# Mutating a minibinder against a Candidatus Amoebophilus host attachment protein

The target was a host attachment protein from Candidatus Amoebophilus, or possibly one domain of it.

Target sequence: MNRKLVIVADAARAYFAVGLERKLHGIILEMSNHELHTHEPDPKKSGRSIDGRHFYDPHTSNKDIESHAFVNEIVHNLDHLMQEKKYESLILVAVPKMLGLIRKKLNPHWTIERSLALEATQLSLEELEKKIFMR

Starting binder sequence: MVEEFEVKINSPEELKKVASKNKGEVLRKLQYIIELWESGGNVKSQIIRLRGDILEIEQIFKNGRVRTMKMPRERGERIVEALASQ

In silico complex, binder last:
Amino acid sequence: MNRKLVIVADAARAYFAVGLERKLHGIILEMSNHELHTHEPDPKKSGRSIDGRHFYDPHTSNKDIESHAFVNEIVHNLDHLMQEKKYESLILVAVPKMLGLIRKKLNPHWTIERSLALEATQLSLEELEKKIFMR
Amino acid sequence: MVEEFEVKINSPEELKKVASKNKGEVLRKLQYIIELWESGGNVKSQIIRLRGDILEIEQIFKNGRVRTMKMPRERGERIVEALASQ
């Protein structure tokens, strides 16, 4: 059977699921990135997302550093899972920025069957199946 | 037997000691966790928990960030066994 590893990611979450025969068979690894760089002594000059410190550290380079760190870990987990030699191809589903970063860091040896630039971490697996396989 | 497990690991050297006593798939998985720690740059500690059917790894960063990984128990219980046999 053609078994696929499906990666779903945004800046805060990622998960890996198994695709087989056009169905998703559950999450085998899930990652959450709690970006607490807003950990100031001023715990909310109201707001984590509503004041001048929206997300606390609006420095673009700091966000880029954090996104790269998260992507490094996503790819590291991907490499680890692919070493199981159970998956023939990858399906990548991620918001555009994350998709670009992941693709830059992938081992070129692996076959990417499909890439979707889509915010999908909040979709149910059933909803995601339709987005991926109903083509 | 279903067993709960929790350990806080404060350096990659602690994991390396466990890895040096293991072979095969367990060694490979411990090396993966060590590499994840060292590639992350600012990891202060990791907490590895087994509760019910879920294995959870929390990476605690020096700046206070937390990154959590969760997997089904069967994917990581051999790692827990190696850590528990210390």
């Amino acid at each position: 059977m053609n078994r696929k590893l499906v990666i779903v990611a945004d800046a805060a979450r990622a998960y890996f699921a198994v695709g087989l025969e056009r169905k998703l068979h559950g999450i085998i690894l899930e990652m959450s990135n709690h970006e607490l760089h807003t950990h100031e002594p001023d715990p909310k000059k109201s707001g984590r997302s509503i004041d001048g410190r929206h997300f606390y550290d609006p420095h673009t380079s700091n966000k880029d550093i954090e996104s790269h760190a998260f992507v490094n870990e996503i790819v590291h987990n991907l490499d680890h899972l692919m070493q199981e030699k159970k998956y023939e191809s990858l399906i990548l589903v991620a918001v555009p920025k994350m998709l670009g970063l992941i693709r830059k860091k992938l081992n070129p040896h692996w076959t990417i069957e499909r890439s979707l630039a889509l915010e999908a971490t909040q979709l149910s697996l059933e909803e995601l199946e339709k987005k991926i396989f109903m083509r | 037997m279903v067993e709960e497990f929790e350990v806080k690991i404060n350096s990659p050297e602690e994991l390396k000691k466990v890895a040096s006593k293991n072979k095969g798939e367990v060694l490979r998985k411990l090396q993966y966790i060590i590499e994840l720690w060292e590639s992350g740059g600012n990891v202060k500690s990791q907490i590895i928990r087994l509760r019910g059917d879920i294995l959870e790894i929390e990476q605690i960063f020096k700046n206070g960030r937390v990154r959590t990984m969760k997997m089904p128990r069967e994917r990581g219980e051999r790692i827990v066994e190696a850590l528990a046999s210390q």

All structures and effects described here were computed rather than measured, with each effect obtained by comparing how predicted interfaces scored.

1. V66I left the modelled interface about as good as that of the starting design, which remained the parent sequence. Binder V66, in strand 4, formed a backbone hydrogen bond with target H34 and rested against target L36. Isoleucine, another β-branched residue suited to strands, did the same. Nearby, binder R65 and R67 gained salt bridges to target E66, but these brought no clear benefit.

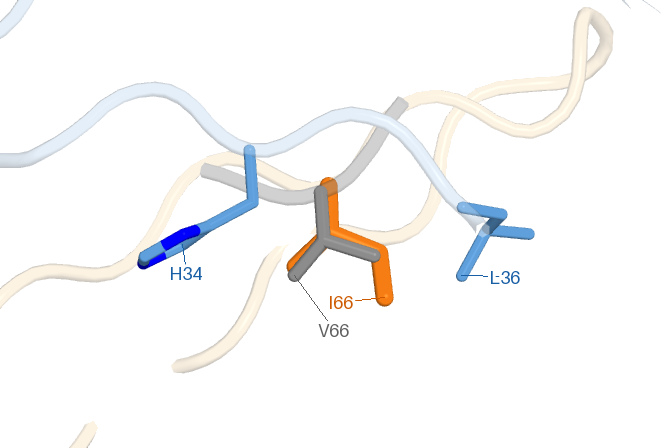
V66I beside target H34 and L36, with the old side chain in gray, the new one in orange and target residues in blue. Dashes in these pictures mark polar contacts in a single prediction; the description keeps to bonds found in a majority of the models.

2. R75M was predicted to destabilize the complex and was discarded. From helix 3, binder R75 lay against target I28 and formed a salt bridge with target E84, although the like charge of target K86 was close by. With methionine, the binder could not be placed reliably. Methionine offers a long nonpolar chain but no charge, so losing the arginine head group may have been the cost.

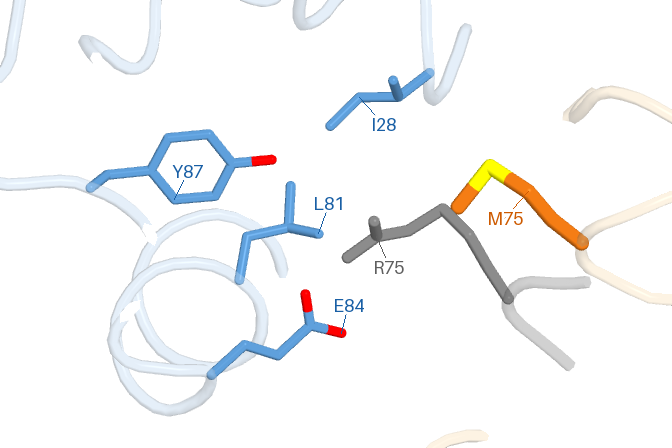
R75M with target I28, L81, E84 and Y87.

3. R28H scored about level with the parent sequence and was not kept. Binder R28, in helix 2, only grazed target H80 and Q83, and histidine made the same faint contacts. A residue so far toward the rim probably had little to lose by becoming shorter and mostly uncharged.

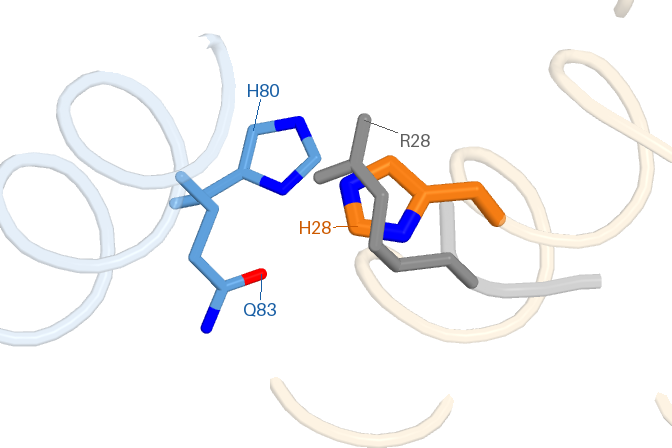
R28H near target H80 and Q83.

4. R75K underperformed in silico, and the parent sequence stood. Lysine preserved the positive charge with which binder R75 had paired with target E84, yet, like methionine, it yielded no dependable binding pose. Charge alone therefore seemed insufficient. Arginine reaches farther and ends in a flat guanidinium group with several hydrogen-bond donors, which may have let it cover target I28 while engaging E84.

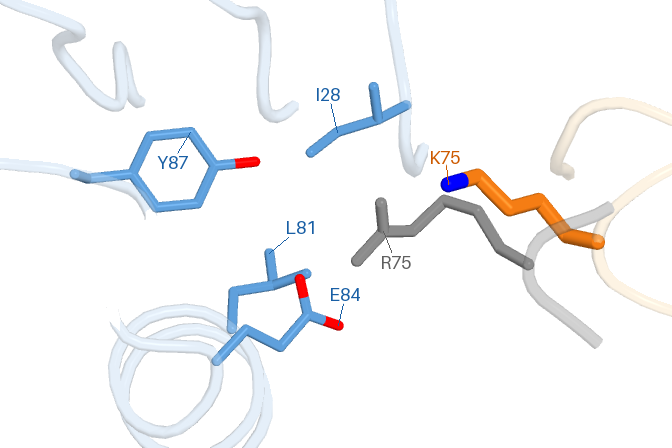
R75K with target I28, L81, E84 and Y87.

5. K70R made no appreciable difference to the score and was set aside. Binder K70, in strand 4, met target E30 through a hydrogen bond between their backbones, and arginine retained it. Such strand pairing uses main-chain atoms, which is consistent with one long, basic side chain standing in for another.

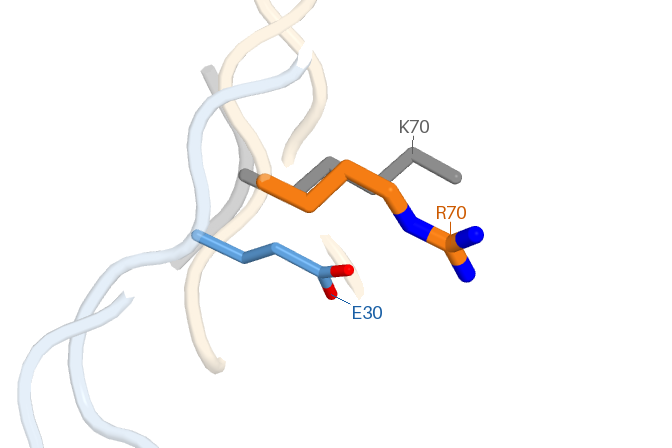
K70R opposite target E30.

6. F61Y neither outperformed nor underperformed the parent sequence in silico, so it was dropped. Binder F61, in strand 3, just brushed target E73, and tyrosine did no more, its added hydroxyl finding no partner on the target. Elsewhere, binder Y32 gained hydrogen bonds to the backbone of target H76 and N77, without a clear change in the score.

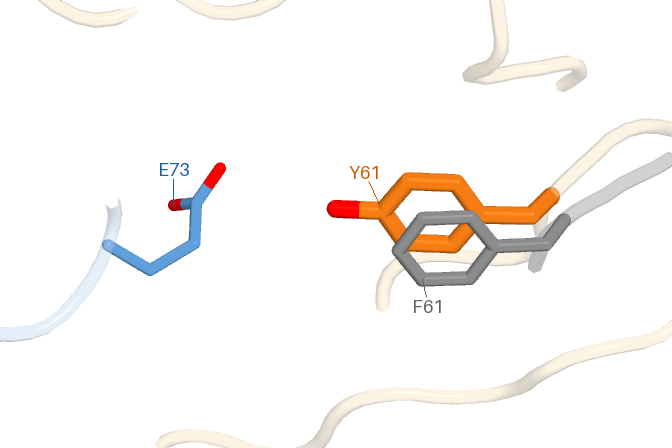
F61Y near target E73.

7. With R28L, the modelled interface was essentially no better or worse, and the parent sequence was retained. Leucine in binder helix 2 kept the faint contact with target H80 and lost the one with Q83, while binder R65 picked up a salt bridge to target E66. Arginine, histidine and leucine had now scored alike, suggesting that the target asked little of this position.

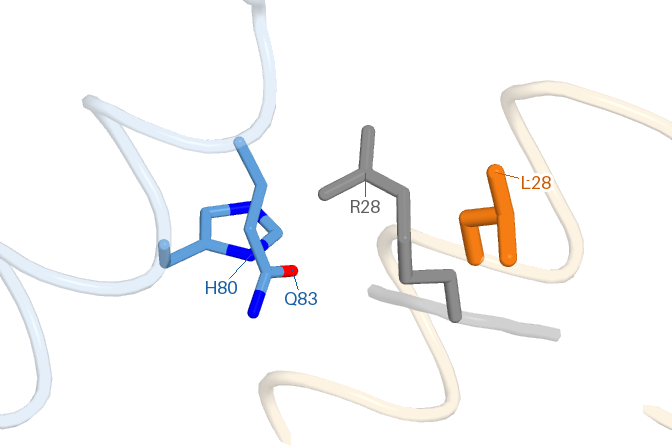
R28L near target H80 and Q83.

8. R65H was neutral by the score and was not carried forward. In this parent sequence, binder R65 in strand 4 made only glancing contact with target N33, H34, L36 and E66. Histidine settled against target E35 instead. The exchange apparently traded a loosely engaged side chain for a modest contact of similar worth.

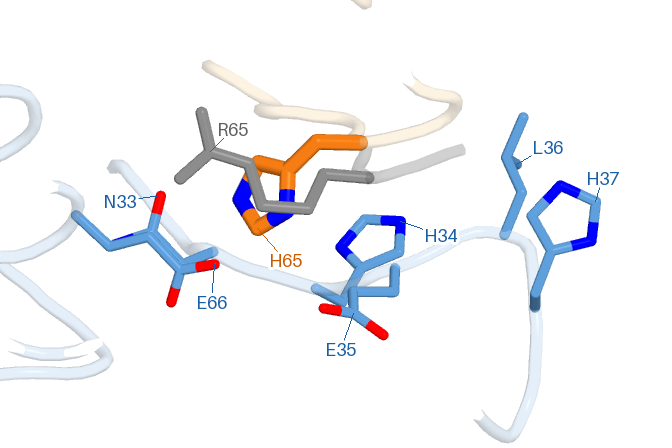
R65H among target N33, H34, E35, L36 and E66.

9. R67Y was predicted to stabilize the complex greatly, and this candidate became the parent sequence. Binder R67, in strand 4, had hydrogen-bonded to target N33, lain against target F70 and E73, and formed a salt bridge with E73. Tyrosine gave up that bridge but packed against N33, F70 and E73 and hydrogen-bonded to the backbone of F70. Around it, binder Q59 gained a hydrogen bond to target E73, and binder R65 gained one to target N33. A rigid aromatic ring with a polar tip probably fitted this site between the target's strand and helix better than a flexible, charged chain.

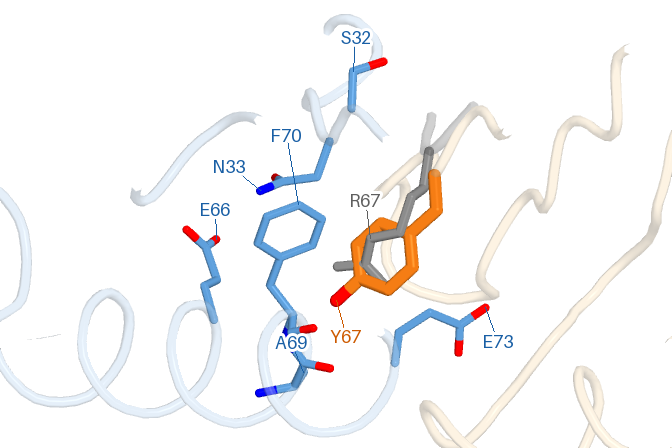
R67Y among target S32, N33, E66, A69, F70 and E73.

10. M69D caused the modelled interface to deteriorate severely and was rejected. In the parent sequence, binder M69 of strand 4 sat in light contact with target L29, E30, M31, E73 and N77. The aspartate candidate had no trustworthy pose. A short carboxylate would be costly to bury beside leucine and methionine, and the nearby glutamates might repel it. Light contacts did not mean that the position was free to vary.

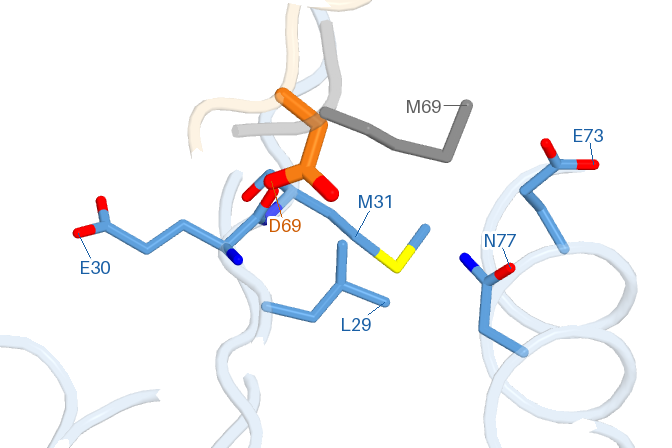
M69D laid onto the earlier design's pose, with target L29, E30, M31, E73 and N77.

11. K70A was far inferior by the score, so binder K70 stayed. The backbone hydrogen bond from strand 4 to target E30 survived, although binder Q59 lost its hydrogen bond to target E73. These contacts hardly explained so large a drop. Since arginine had been tolerated, a long, basic side chain may have complemented the acidic E30 at a distance or supported the strand better than alanine.

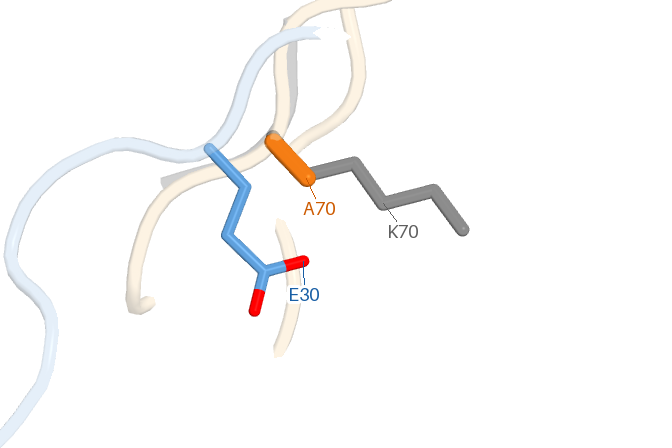
K70A opposite target E30.

12. S39N performed much like the parent sequence in silico and was not adopted. Binder S39, in a loop, skimmed target E73 and H76, whereas asparagine skimmed only H76. The hydrogen bond from binder Q59 to target E73 disappeared again, this time without an evident penalty, so its loss was unlikely to account for the previous result.

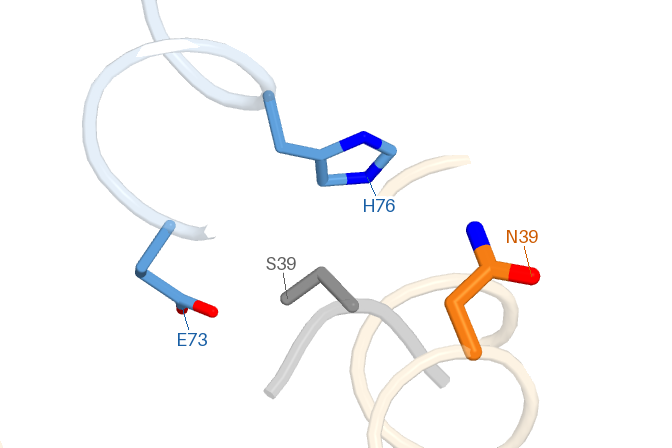
S39N near target E73 and H76.

13. N22Y improved the modelled interface and joined R67Y in the parent sequence. Neither asparagine nor tyrosine at this binder loop position made steady contact with the target, but the pose shifted. Binder Y32 traded packing against target H76 and N77 for packing against the nonpolar L29 and L81, binder L36 moved onto target N77, and binder Q59 lost its bond to target E73. The benefit was presumably indirect, perhaps arising from the seating of helix 2, and the contacts did not show how the mutation produced it.

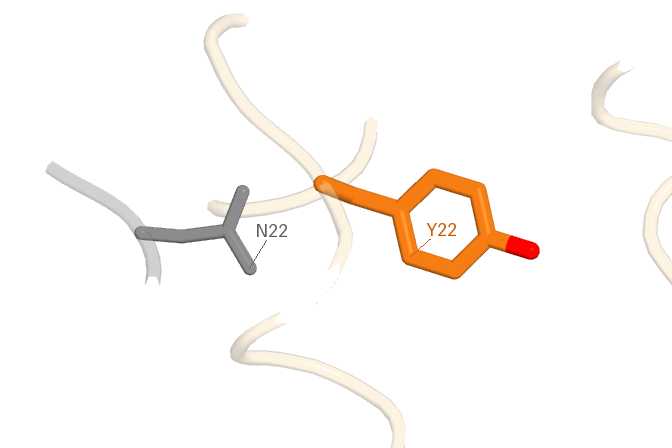
N22Y with the old binder laid onto the new pose and no target residue close enough to be drawn.

14. M71W underperformed badly in silico and was abandoned. Binder M71, in strand 4, lay against target L29, as did tryptophan. However, binder Y32 lost its own contact with L29, and packing also vanished between binder L36 and target N77 and between binder T68 and target H34. The bulky, rigid indole may have crowded a space to which flexible methionine could adapt, loosening the surrounding interface.

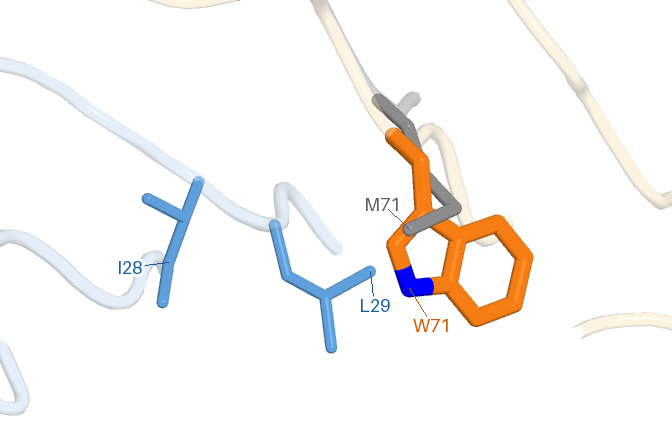
M71W beside target I28 and L29.

15. Y32I was predicted to destabilize the complex strongly, leaving the parent sequence unchanged. From helix 2, binder Y32 had packed against target L29, H80 and L81 and hydrogen-bonded to target N77. Isoleucine held no steady contact with the target. The pose shifted, and although binder E35 reached target H80, binder L36 left target H76 and binder Y67 left target A69. Hydrophobicity alone seemed unable to replace the reach and hydroxyl of tyrosine.

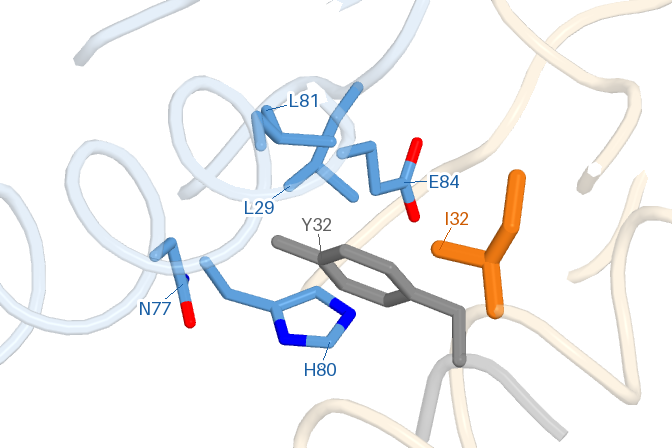
Y32I with target L29, N77, H80, L81 and E84.

16. Y67R, a reversion, was markedly inferior by the score, and the tyrosine was kept. Binder Y67 had packed against target N33, A69, F70 and E73 and bonded to the F70 backbone. Arginine recovered its hydrogen bond to N33 and salt bridge with E73, but the pose moved and binder Y32 left target L29 and L81. Tyrosine had thus been favored both with and without N22Y, supporting the inference that its shape and backbone bond were worth more than the charge pair.

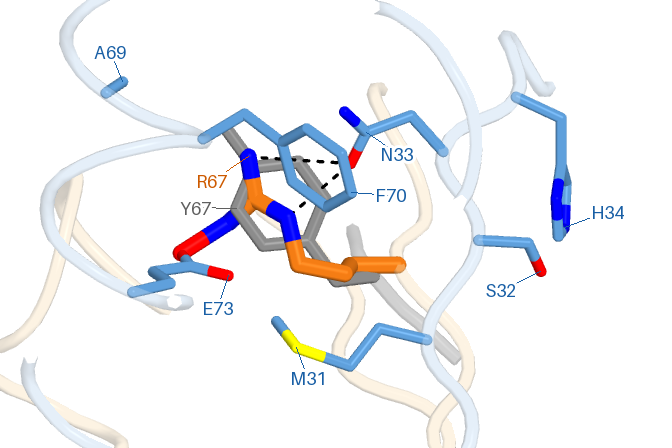
Y67R among target M31, S32, N33, H34, A69, F70 and E73.

17. Under Y32P, the modelled interface deteriorated sharply, and the candidate was discarded. Proline still touched target H80 and made a backbone hydrogen bond to target H76, but lacked tyrosine's contacts with target L29, N77 and L81. In the shifted pose, binder L36 slid from target N77 and H80 to E73, and binder R75 regained a salt bridge with target E84 that the parent sequence had lacked. As with isoleucine, the missing ring and hydroxyl were a likely cause, and proline may also have distorted helix 2.

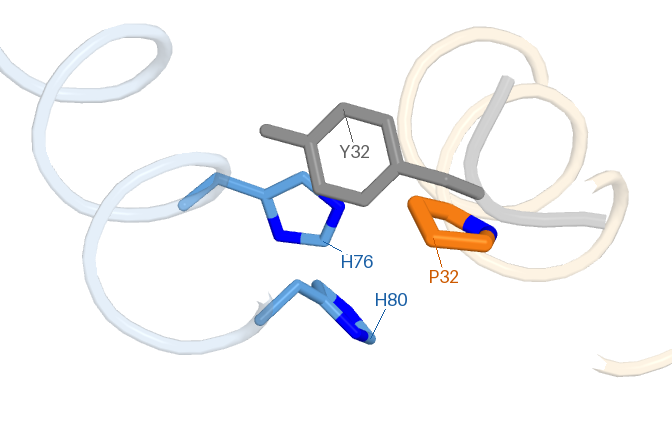
Y32P with the old binder laid onto the new pose, beside target H76 and H80.

18. V26T outperformed the parent sequence in silico and was carried forward with N22Y+R67Y. This position in binder helix 2 had no steady target contact as either valine or the similarly shaped but polar threonine. The pose shifted once more: binder Y32 left target L29 and L81 to pack against N77, binder E35 met target H76, and binder S39 hydrogen-bonded to target E73. The gain again appeared indirect, and its cause was unclear. It did suggest that packing Y32 against L29 and L81 was dispensable.

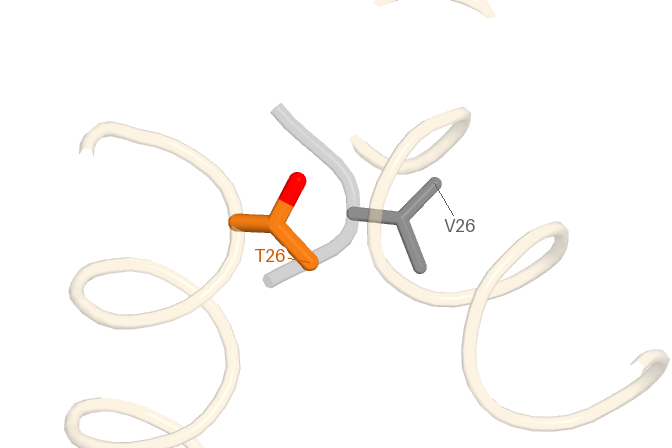
V26T with the old binder laid onto the new pose and no target residue near enough to be drawn.

19. R65Y was predicted to destabilize the complex substantially and was not kept. Binder R65, in strand 4, now hydrogen-bonded to target N33 and formed a salt bridge with target E66. Tyrosine still touched E66, and it packed against and hydrogen-bonded to target E35, but both of arginine's polar links were gone. Histidine had also turned toward E35 and been tolerated, though at a stage when R65 was only loosely engaged. The arginine may have become valuable as the interface changed around it, or tyrosine may simply have been too bulky.

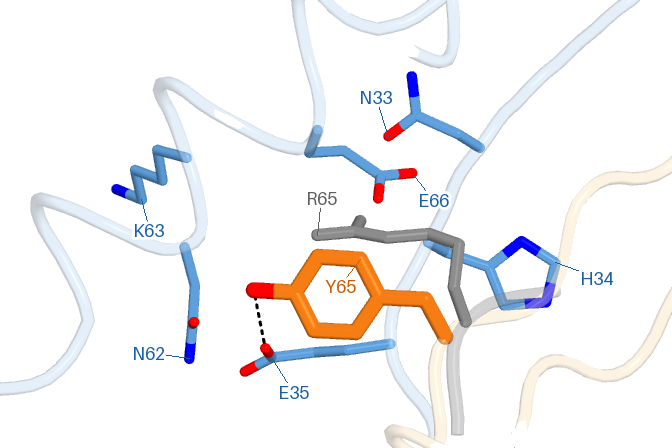
R65Y among target N33, H34, E35, N62, K63 and E66.

The best design overall was N22Y+V26T+R67Y. It was far superior to the starting design by the score, and its interface was predicted with confidence.

Final binder sequence: MVEEFEVKINSPEELKKVASKYKGETLRKLQYIIELWESGGNVKSQIIRLRGDILEIEQIFKNGRVYTMKMPRERGERIVEALASQ

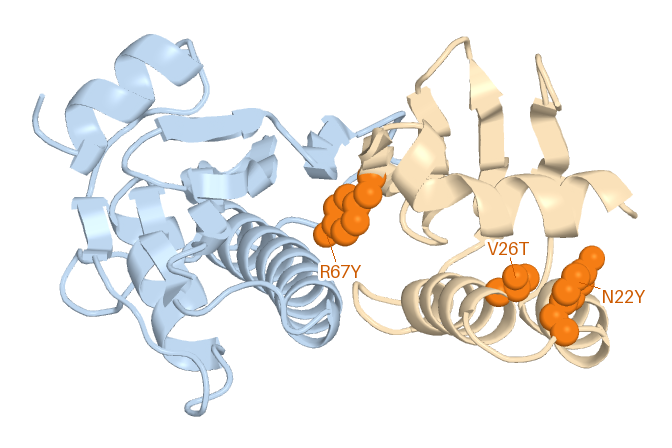
The whole final complex, with the target in pale blue, the binder in pale orange and the side chains that differ from the start as orange spheres.

The predictions favored a binder that paired a strand with the target's strand while covering the adjacent helix. Binder G64, V66, T68 and K70 made backbone hydrogen bonds with target L36, H34, S32 and E30, respectively. Alongside them, binder M69, M71 and P72 supplied nonpolar packing against target M31, L29 and I28. On the target helix, E73 accepted hydrogen bonds from binder S39, G40 and Q59.

The clearest side-chain preferences were for tyrosine at binder 67, against target N33, F70 and E73, and at binder 32, against target H76, N77 and H80. Each combined ring packing with a hydrogen bond. Arginine was favored at both ends of the interface, with binder R75 facing target I28 and E84 and binder R65 facing target N33 and E66. Binder 70 did well with a long, basic residue, and binder 69 and 71 with flexible, nonpolar methionine. Binder Y22 and T26 helped without steady target contact, so their benefit might be specific to this scaffold. Binder 28 tolerated varied chemistry, and 39, 61 and 66 accepted conservative changes.

The predictions argued against placing an acid at binder 69, a bulky ring at 71 or 65, or alanine at 70. They also disfavored replacing binder Y32 with isoleucine or proline, replacing R75 even with lysine, or giving up Y67 for the sake of a salt bridge.